# Fitting an antibody to the charged helices of non-histone chromosomal protein 6

How does an antibody hold a surface that is comfortable in water? This site on non-histone chromosomal protein 6, from leotiomyceta fungi, is mostly helical and rich in glutamates and amides, with some basic and hydrophobic side chains. Covering polar groups strips away their water, a cost that new hydrogen bonds and packing must repay.

Target sequence: MPKEAKAKKAPKGRTEKKKKDPNAPKRGLSAYMFFANEQRENVREENPGITFGQVGKVLGERWKALNDKQRTPYEAKAAQDKKRYEDEKASYNADAEEEESS

Starting antibody Fv: VH: EVQLVQSGAEVKKPGESLKISCKGSGYTSRGGYSGWVRQMPGKGLEWMGFIYLSYGVTNYAPSFQGQVTISADKSISTAYLQWSSLKASDTAMYYCARRGRKGSRIAYGSWGQGTLVTVSS VL: DIQMTQSPSSLSASVGDRVTITCRASQSIFKSLAWYQQKPGKAPKLLIYAASKLQSGVPSRFSGSGSGTDFTLTISSLQPEDFATYYCQQSFLIPWTFGQGTKVEIK

Here is the predicted structure of the unmutated complex.
Amino acid sequence: MPKEAKAKKAPKGRTEKKKKDPNAPKRGLSAYMFFANEQRENVREENPGITFGQVGKVLGERWKALNDKQRTPYEAKAAQDKKRYEDEKASYNADAEEEESS
Amino acid sequence: EVQLVQSGAEVKKPGESLKISCKGSGYTSRGGYSGWVRQMPGKGLEWMGFIYLSYGVTNYAPSFQGQVTISADKSISTAYLQWSSLKASDTAMYYCARRGRKGSRIAYGSWGQGTLVTVSS
Amino acid sequence: DIQMTQSPSSLSASVGDRVTITCRASQSIFKSLAWYQQKPGKAPKLLIYAASKLQSGVPSRFSGSGSGTDFTLTISSLQPEDFATYYCQQSFLIPWTFGQGTKVEIK
């Protein structure tokens, strides 16, 4: 009998979830995440010697300082990425249903 | 350093379509922003928009939204600018630009040589 | 949109003069400002980024300063090859915007 007790203990048994299919769609990025991704290099270049933790703090402060008009382009990116995710998820689920139709 | 080579000058009539290209070489060009800048004869620089290659997301300056299409083929490191129907007022020099390498990534460190587009009856 | 206003629109100066060009943003852009030089018939060339950082290969007579809304490009001793138009550009928020340009002419 093969040793089924997870003898290798590959992952700690913290989670019982199976590893997700690497081809499954990735969830969309938030508006803040699009802003932060654009701003991160600015913050680093403008603040020599800044640490990773301090970069995050500055990005959060810059985001909070934006008005609604200034956030709109990032909200649009997030909405577009959410639609991308939803379209990919629908296609992914249709493939799974096809496979079960035997 | 990324070198940017643009497609050649174009002479067109109003109403014709056009797609011009900007091919990058050198460092990896799969990430970052690829932008377009217009310069009308005797005038200053105007930022038209960019495409974020990693996600395929475009952003346009308000005056260019709906007037042009920015696209890219990241597999050949090429960005495109296209019009479905040119106007005489589209006569200008068009530059592509990309963020520089490490240290100057927050500015346009690489510029194409420009593509002159002339639109006349 | 963030408006960038340059001053002066043009100037004439002699070789060796100290030249100062200013750029004002309609709101704080922190230090997210670049300066470009453009000679007739050529693509723009990056001089300064992050308000004050000199781009590799640019002569040290060029310098930039400022933060927030007020920025300055200085040419400490004007040379004949500095005859050009200079643009500031903010890269803080989309849409990124250029100043209207400052034409520098050599007497």

HC and LC mark the antibody's heavy and light chains, and numbering is sequential along each chain. Every structure and outcome here is predicted by computer, with nothing measured in a laboratory. Each candidate is built on the current lead, the best design so far, and compared with it.

## The light chain against the helices

What happens with LC F92L and L93I together? F92 packs against target Q39 and hydrogen bonds to it through the backbone, while L93 lies against target L66 and Q70.

Result: The candidate ranks worse, and the model cannot place it reliably. Both side chains remain hydrophobic, so shape may matter, though either substitution could be responsible.

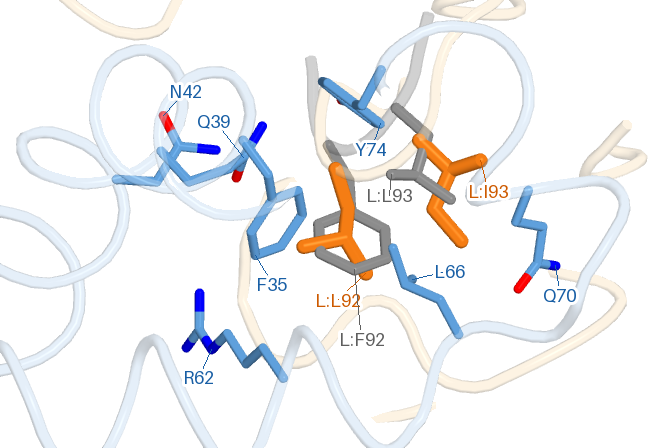
LC F92L and L93I near target Q39, L66 and Q70, with old side chains gray, new ones orange and target residues blue. Only one of the repeated predictions is pictured each time, with dashes for its possible hydrogen bonds; some don't hold up in repeat predictions, and the text doesn't count them.

What about LC Q27E, F30W and S32I? Q27 hydrogen bonds to target Q70, F30 rests against target R62, and S32 hydrogen bonds to target N42 and E46.

Result: This ranks far worse, with no dependable binding geometry. Isoleucine lacks serine's hydroxyl, a plausible cost, but the added charge and larger ring could also contribute.

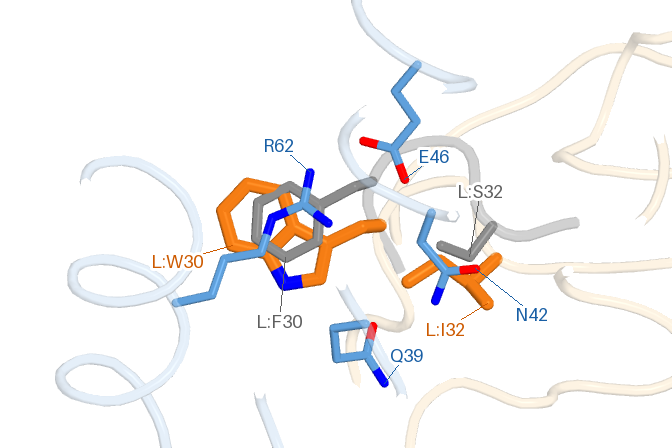
LC S32I and F30W near target N42, E46 and R62.

How does LC F30D fare alone, putting an acid where a ring meets target R62?

Result: It ranks far worse, and its placement is uncertain. Aspartate could in principle pair with arginine, but it gives up a broad packing surface and may be repelled by nearby target E46.

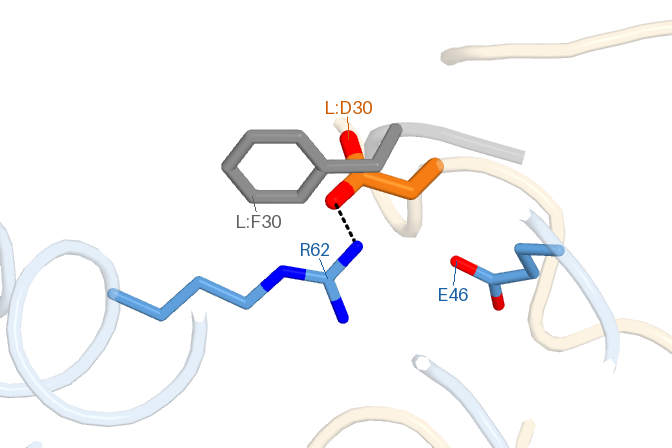
LC F30D beside target E46 and R62.

Suppose HC R99A joins LC F30Y and F92L? R99 only grazes target E38 and E41, while F30 and F92 pack against target R62 and Q39, respectively.

Result: The combination ranks far worse and yields no trustworthy arrangement. F92L has now appeared in two setbacks, but never alone, so it is only a suspect.

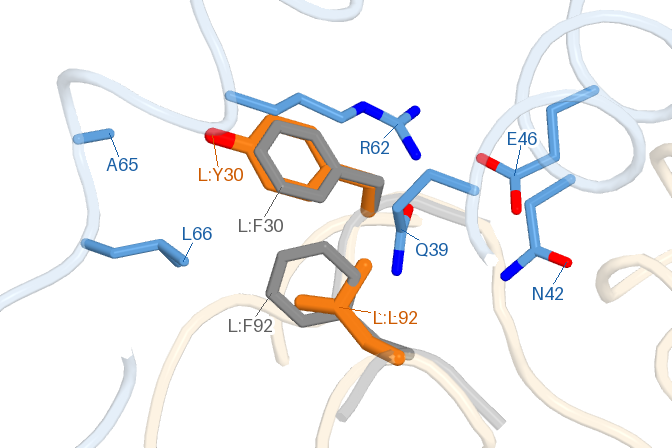
LC F92L and F30Y, overlaid on the earlier design's pose, near target Q39, R62 and L66.

What do the charges of LC S32R and F92D bring? S32 hydrogen bonds to target N42 and E46, and F92 covers target Q39.

Result: The candidate ranks far worse, without a reliable fit. Arginine may be too long for the serine's place, and aspartate cannot pack like a ring.

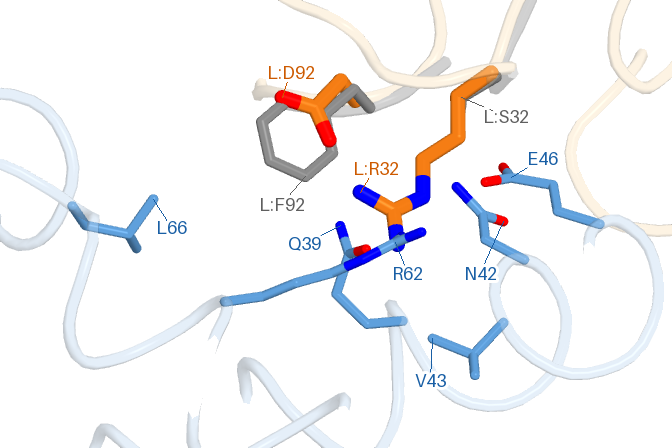
LC S32R and F92D, overlaid on the earlier design's pose, near target Q39, N42 and E46.

And LC F92W alone, enlarging the ring that lies against target Q39?

Result: It ranks worse. Tryptophan keeps both the packing and the backbone hydrogen bond to Q39, so the contacts do not explain the drop. The starting design is still the current lead.

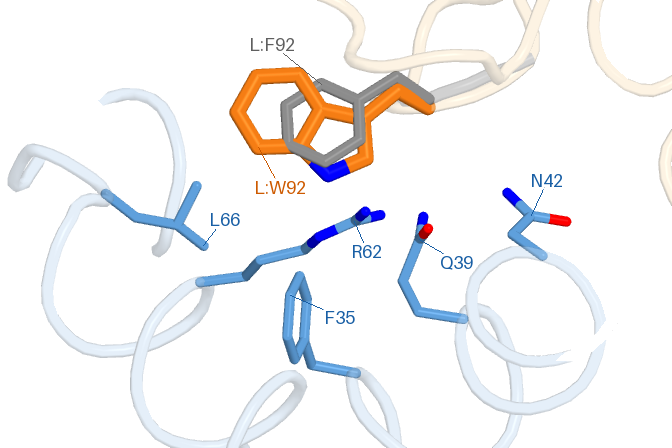
LC F92W near target F35, Q39 and L66.

## The glutamate face

What follows from HC K102P with LC K53N? K102 has no stable contact with the target. K53 forms a salt bridge with target E45 and hydrogen bonds to its backbone.

Result: This ranks better and becomes the current lead. N53 keeps the backbone bond but loses the salt bridge, and P102 makes no lasting contact. Meanwhile, E45 gains a hydrogen bond from HC S104, a backbone hydrogen bond from HC R105 and packing from LC Y49. Proline may steady the HC loop in a useful shape, although neither substitution is tested alone.

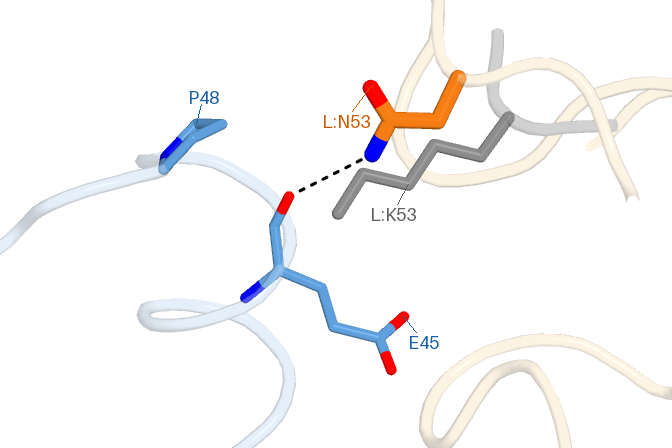
LC K53N near target E45 and P48.

How about HC G103D with LC S32F? G103 just brushes target E45, and S32 hydrogen bonds to target N42 and E46.

Result: The pair ranks far worse, and the model finds no convincing placement. An acid beside a glutamate and a bulky ring at a small polar position are both plausible causes.

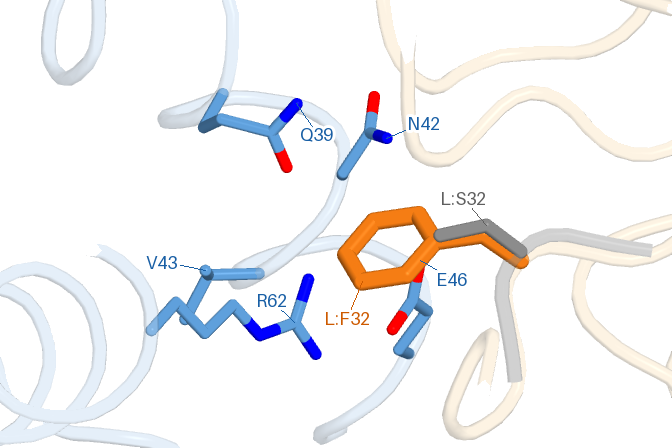
LC S32F, overlaid on the earlier design's pose, near target N42, E46 and R62.

What if HC R105V accompanies LC S32T? R105 packs against target E41, forms a salt bridge with it and makes a backbone hydrogen bond to target E45. S32 bonds to target N42 and E46.

Result: The candidate ranks far worse. V105 hardly reaches E45, and T32 keeps its E46 bonds but only packs against N42. HC R99 gains a hydrogen bond to N42, while the HC S104 bond to E45 and the LC K31 backbone bond to E46 disappear. A thinner network around the glutamates may be the cost.

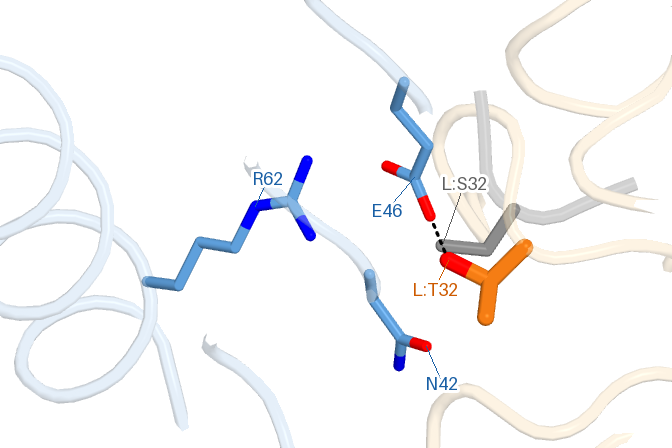
LC S32T, from the candidate with HC R105V, near target N42 and E46.

What happens when HC S104K is combined with HC R105V and LC S32T? S104 hydrogen bonds to target E45, R105 engages target E41 and E45, and S32 bonds to target N42 and E46.

Result: Again it ranks far worse. K104 and V105 only skim E45, and T32 behaves as before. Lysine forms no salt bridge here, which suggests that opposite charge is of little use without suitable geometry.

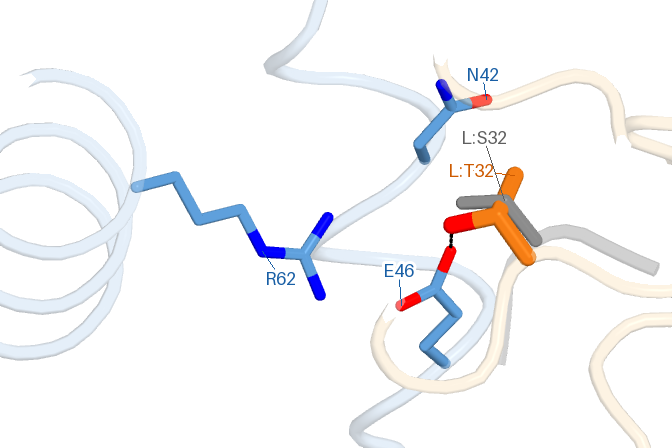
LC S32T, from the candidate with HC S104K and R105V, near target N42, E46 and R62.

## The third light-chain loop and its neighbours

What do two aromatics, LC L93W and I94Y, do? L93 packs against target L66 and Q70, and I94 has only a glancing contact with target E38.

Result: They rank far worse. The antibody shifts, W93 lies against target Q70, P73 and Y74 but leaves L66, and Y94 finds no steady partner. The added bulk may push the loop out of position.

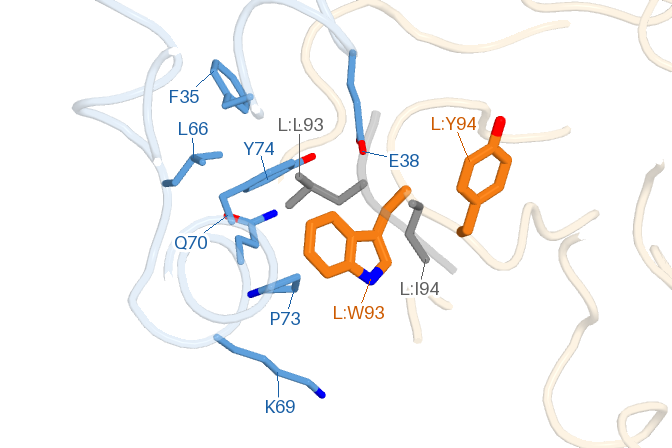
LC L93W and I94Y near target E38, L66, Q70, P73 and Y74.

What does LC S32T do by itself, adding a methyl group to the serine that bonds to target N42 and E46?

Result: It ranks worse. T32 retains a hydrogen bond to E46, but loses the backbone bond there and trades the N42 bond for packing. Even slight extra bulk seems awkward, which may explain part of the larger drops in the combinations containing S32T.

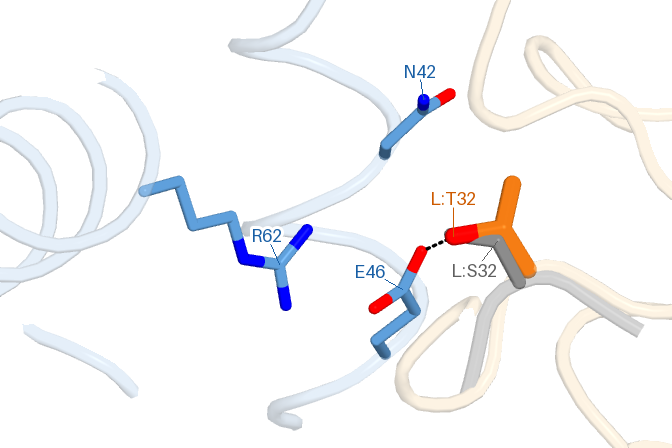
LC S32T alone, near target N42 and E46.

How does LC L93F compare with the leucine lying against target L66 and Q70?

Result: Phenylalanine ranks far worse, with no credible docking geometry. Since this substitution stands alone, it supports the inference that the position needs leucine's shape as well as its hydrophobicity.

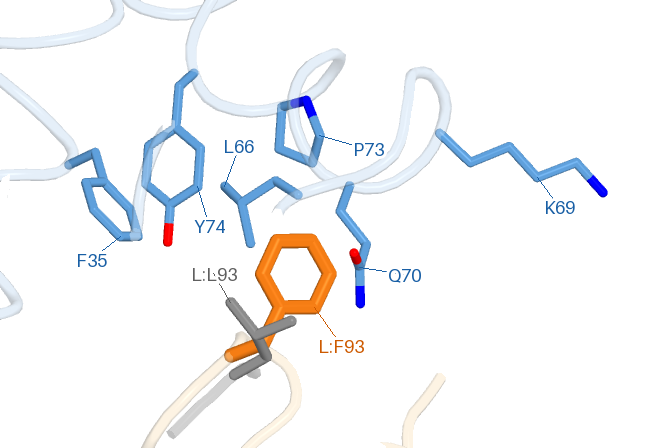
LC L93F near target L66, Q70 and Y74.

What about HC R99Q with LC F92Y? In the current lead, R99 grazes target E38 and N42, while F92 packs against target Q39 and L66 and keeps its backbone bond to Q39.

Result: The candidate ranks about the same and is not carried forward. Y92 keeps the Q39 contacts but not L66, and Q99 has no stable partner. HC I106 stops packing on target E45, and LC S32 loses its N42 bond. A ring close to phenylalanine's size appears tolerable, at least in this pairing.

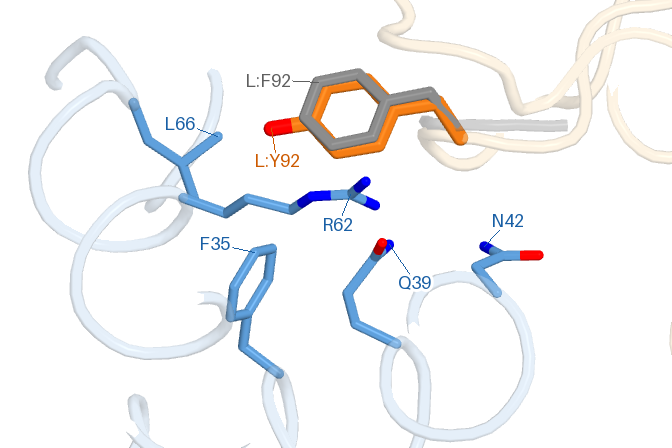
LC F92Y near target Q39, R62 and L66.

What comes of LC I94K, putting a charge where isoleucine scarcely meets target E38?

Result: It ranks better and becomes the current lead. K94 forms a salt bridge with E38. That pairing probably outweighs both the nearby like charge of target K77 and the loss of LC Y49 packing on target E45.

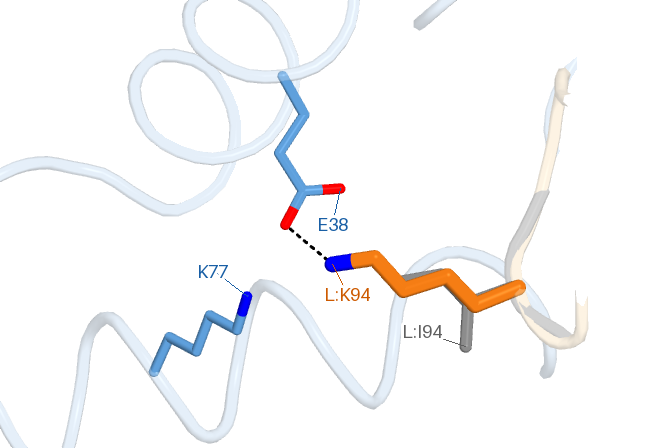
LC I94K with target E38 and K77.

How do LC S32G and L93F fare together? S32 hydrogen bonds to target N42 and E46, and L93 rests on target L66 and Q70.

Result: They rank far worse, leaving the placement in doubt. L93F was already damaging alone, so this says little about the cost of removing serine's hydroxyl.

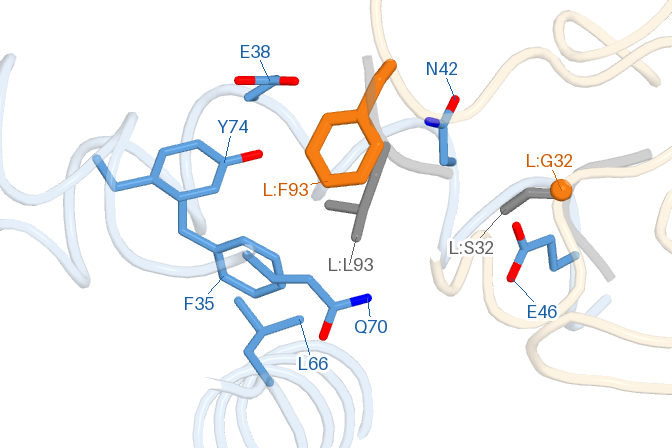
LC L93F and S32G near target N42, E46, L66 and Q70.

## The heavy-chain loops

What happens with HC V57E, R105V and I106N? V57 has no steady contact in the current lead. R105 has its packing and salt bridge at target E41 and its backbone bond to target E45, while I106 packs against target E41, N42 and E45.

Result: The trio ranks better and becomes the current lead. E57 forms a salt bridge with target K77. V105 packs against E41 and E45 and keeps the backbone bond, while N106 packs against N42 and hydrogen bonds to E45 through both side chain and backbone. LC Y49 returns to E45, though LC S32 loses its N42 bond and LC N53 its bond to the E45 backbone.

The new polar pairings plausibly repay the lost E41 salt bridge, but no single substitution can take the credit. R105V also appeared in two far worse candidates, so its company evidently matters.

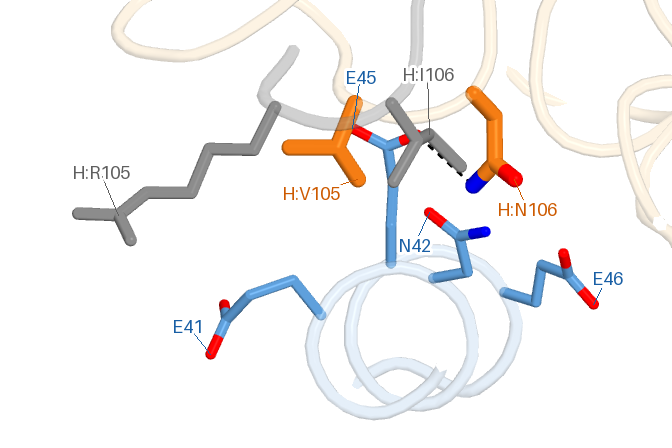
HC I106N and R105V near target E41, N42 and E45.

And HC R99K, exchanging one positive side chain for another where arginine now only brushes target N42?

Result: It ranks worse and is not kept. K99 gains a salt bridge with target E41, so the contacts do not account for the decline. An extra ion pair does not guarantee a better design.

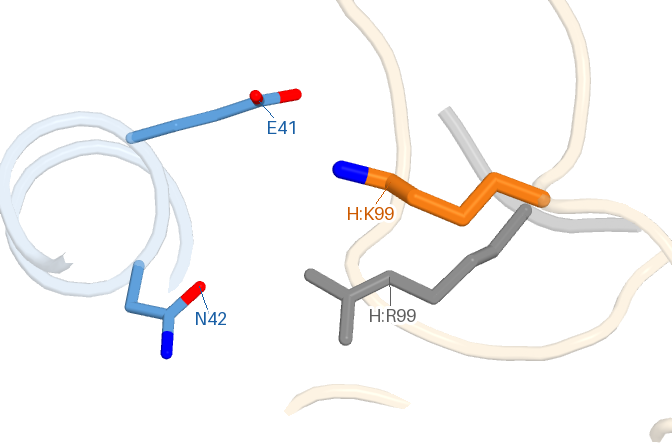
HC R99K near target E41 and N42.

## What this surface asks of a binder

The best design carries HC V57E, K102P, R105V and I106N, with LC K53N and I94K. It ranks far better than the start, and its predicted interface is moderately confident.

Final Fv: VH: EVQLVQSGAEVKKPGESLKISCKGSGYTSRGGYSGWVRQMPGKGLEWMGFIYLSYGETNYAPSFQGQVTISADKSISTAYLQWSSLKASDTAMYYCARRGRPGSVNAYGSWGQGTLVTVSS VL: DIQMTQSPSSLSASVGDRVTITCRASQSIFKSLAWYQQKPGKAPKLLIYAASNLQSGVPSRFSGSGSGTDFTLTISSLQPEDFATYYCQQSFLKPWTFGQGTKVEIK

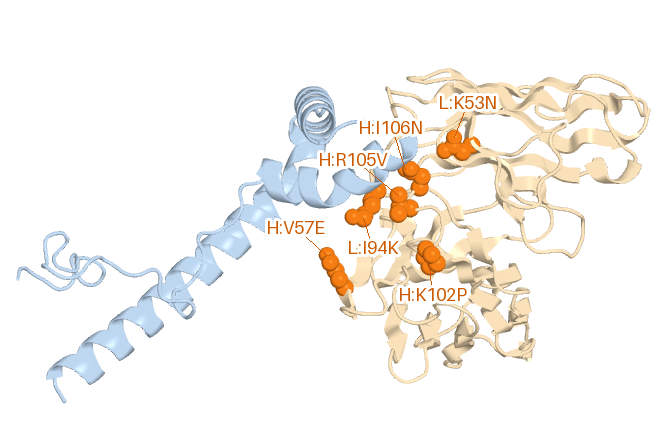
The whole final complex, with the target pale blue, the binder pale orange and side chains that differ from the start as orange spheres.

The predictions favor keeping the light chain's close fit: F30 against target R62, a phenylalanine-sized ring at 92 against target Q39, leucine at 93 against target L66 and Q70, and a small serine at 32 bonding to target E46. LC Q27 and K31 add hydrogen bonds to Q70 and E46, respectively.

They also favor well-placed charges, most clearly LC K94 opposite target E38 and, with less direct evidence, HC E57 opposite target K77. Around target E45, the preferred arrangement uses neutral residues, with hydrogen bonds from HC S104, N106 and the V105 backbone, and packing from V105 and LC Y49 and A50.

The predictions argue against an acid at LC 30, extra bulk at LC 32, tryptophan at LC 92, aromatics at LC 93 and lysine at HC 99. A charge appears useful here only when it reaches its partner and suits the surrounding fit.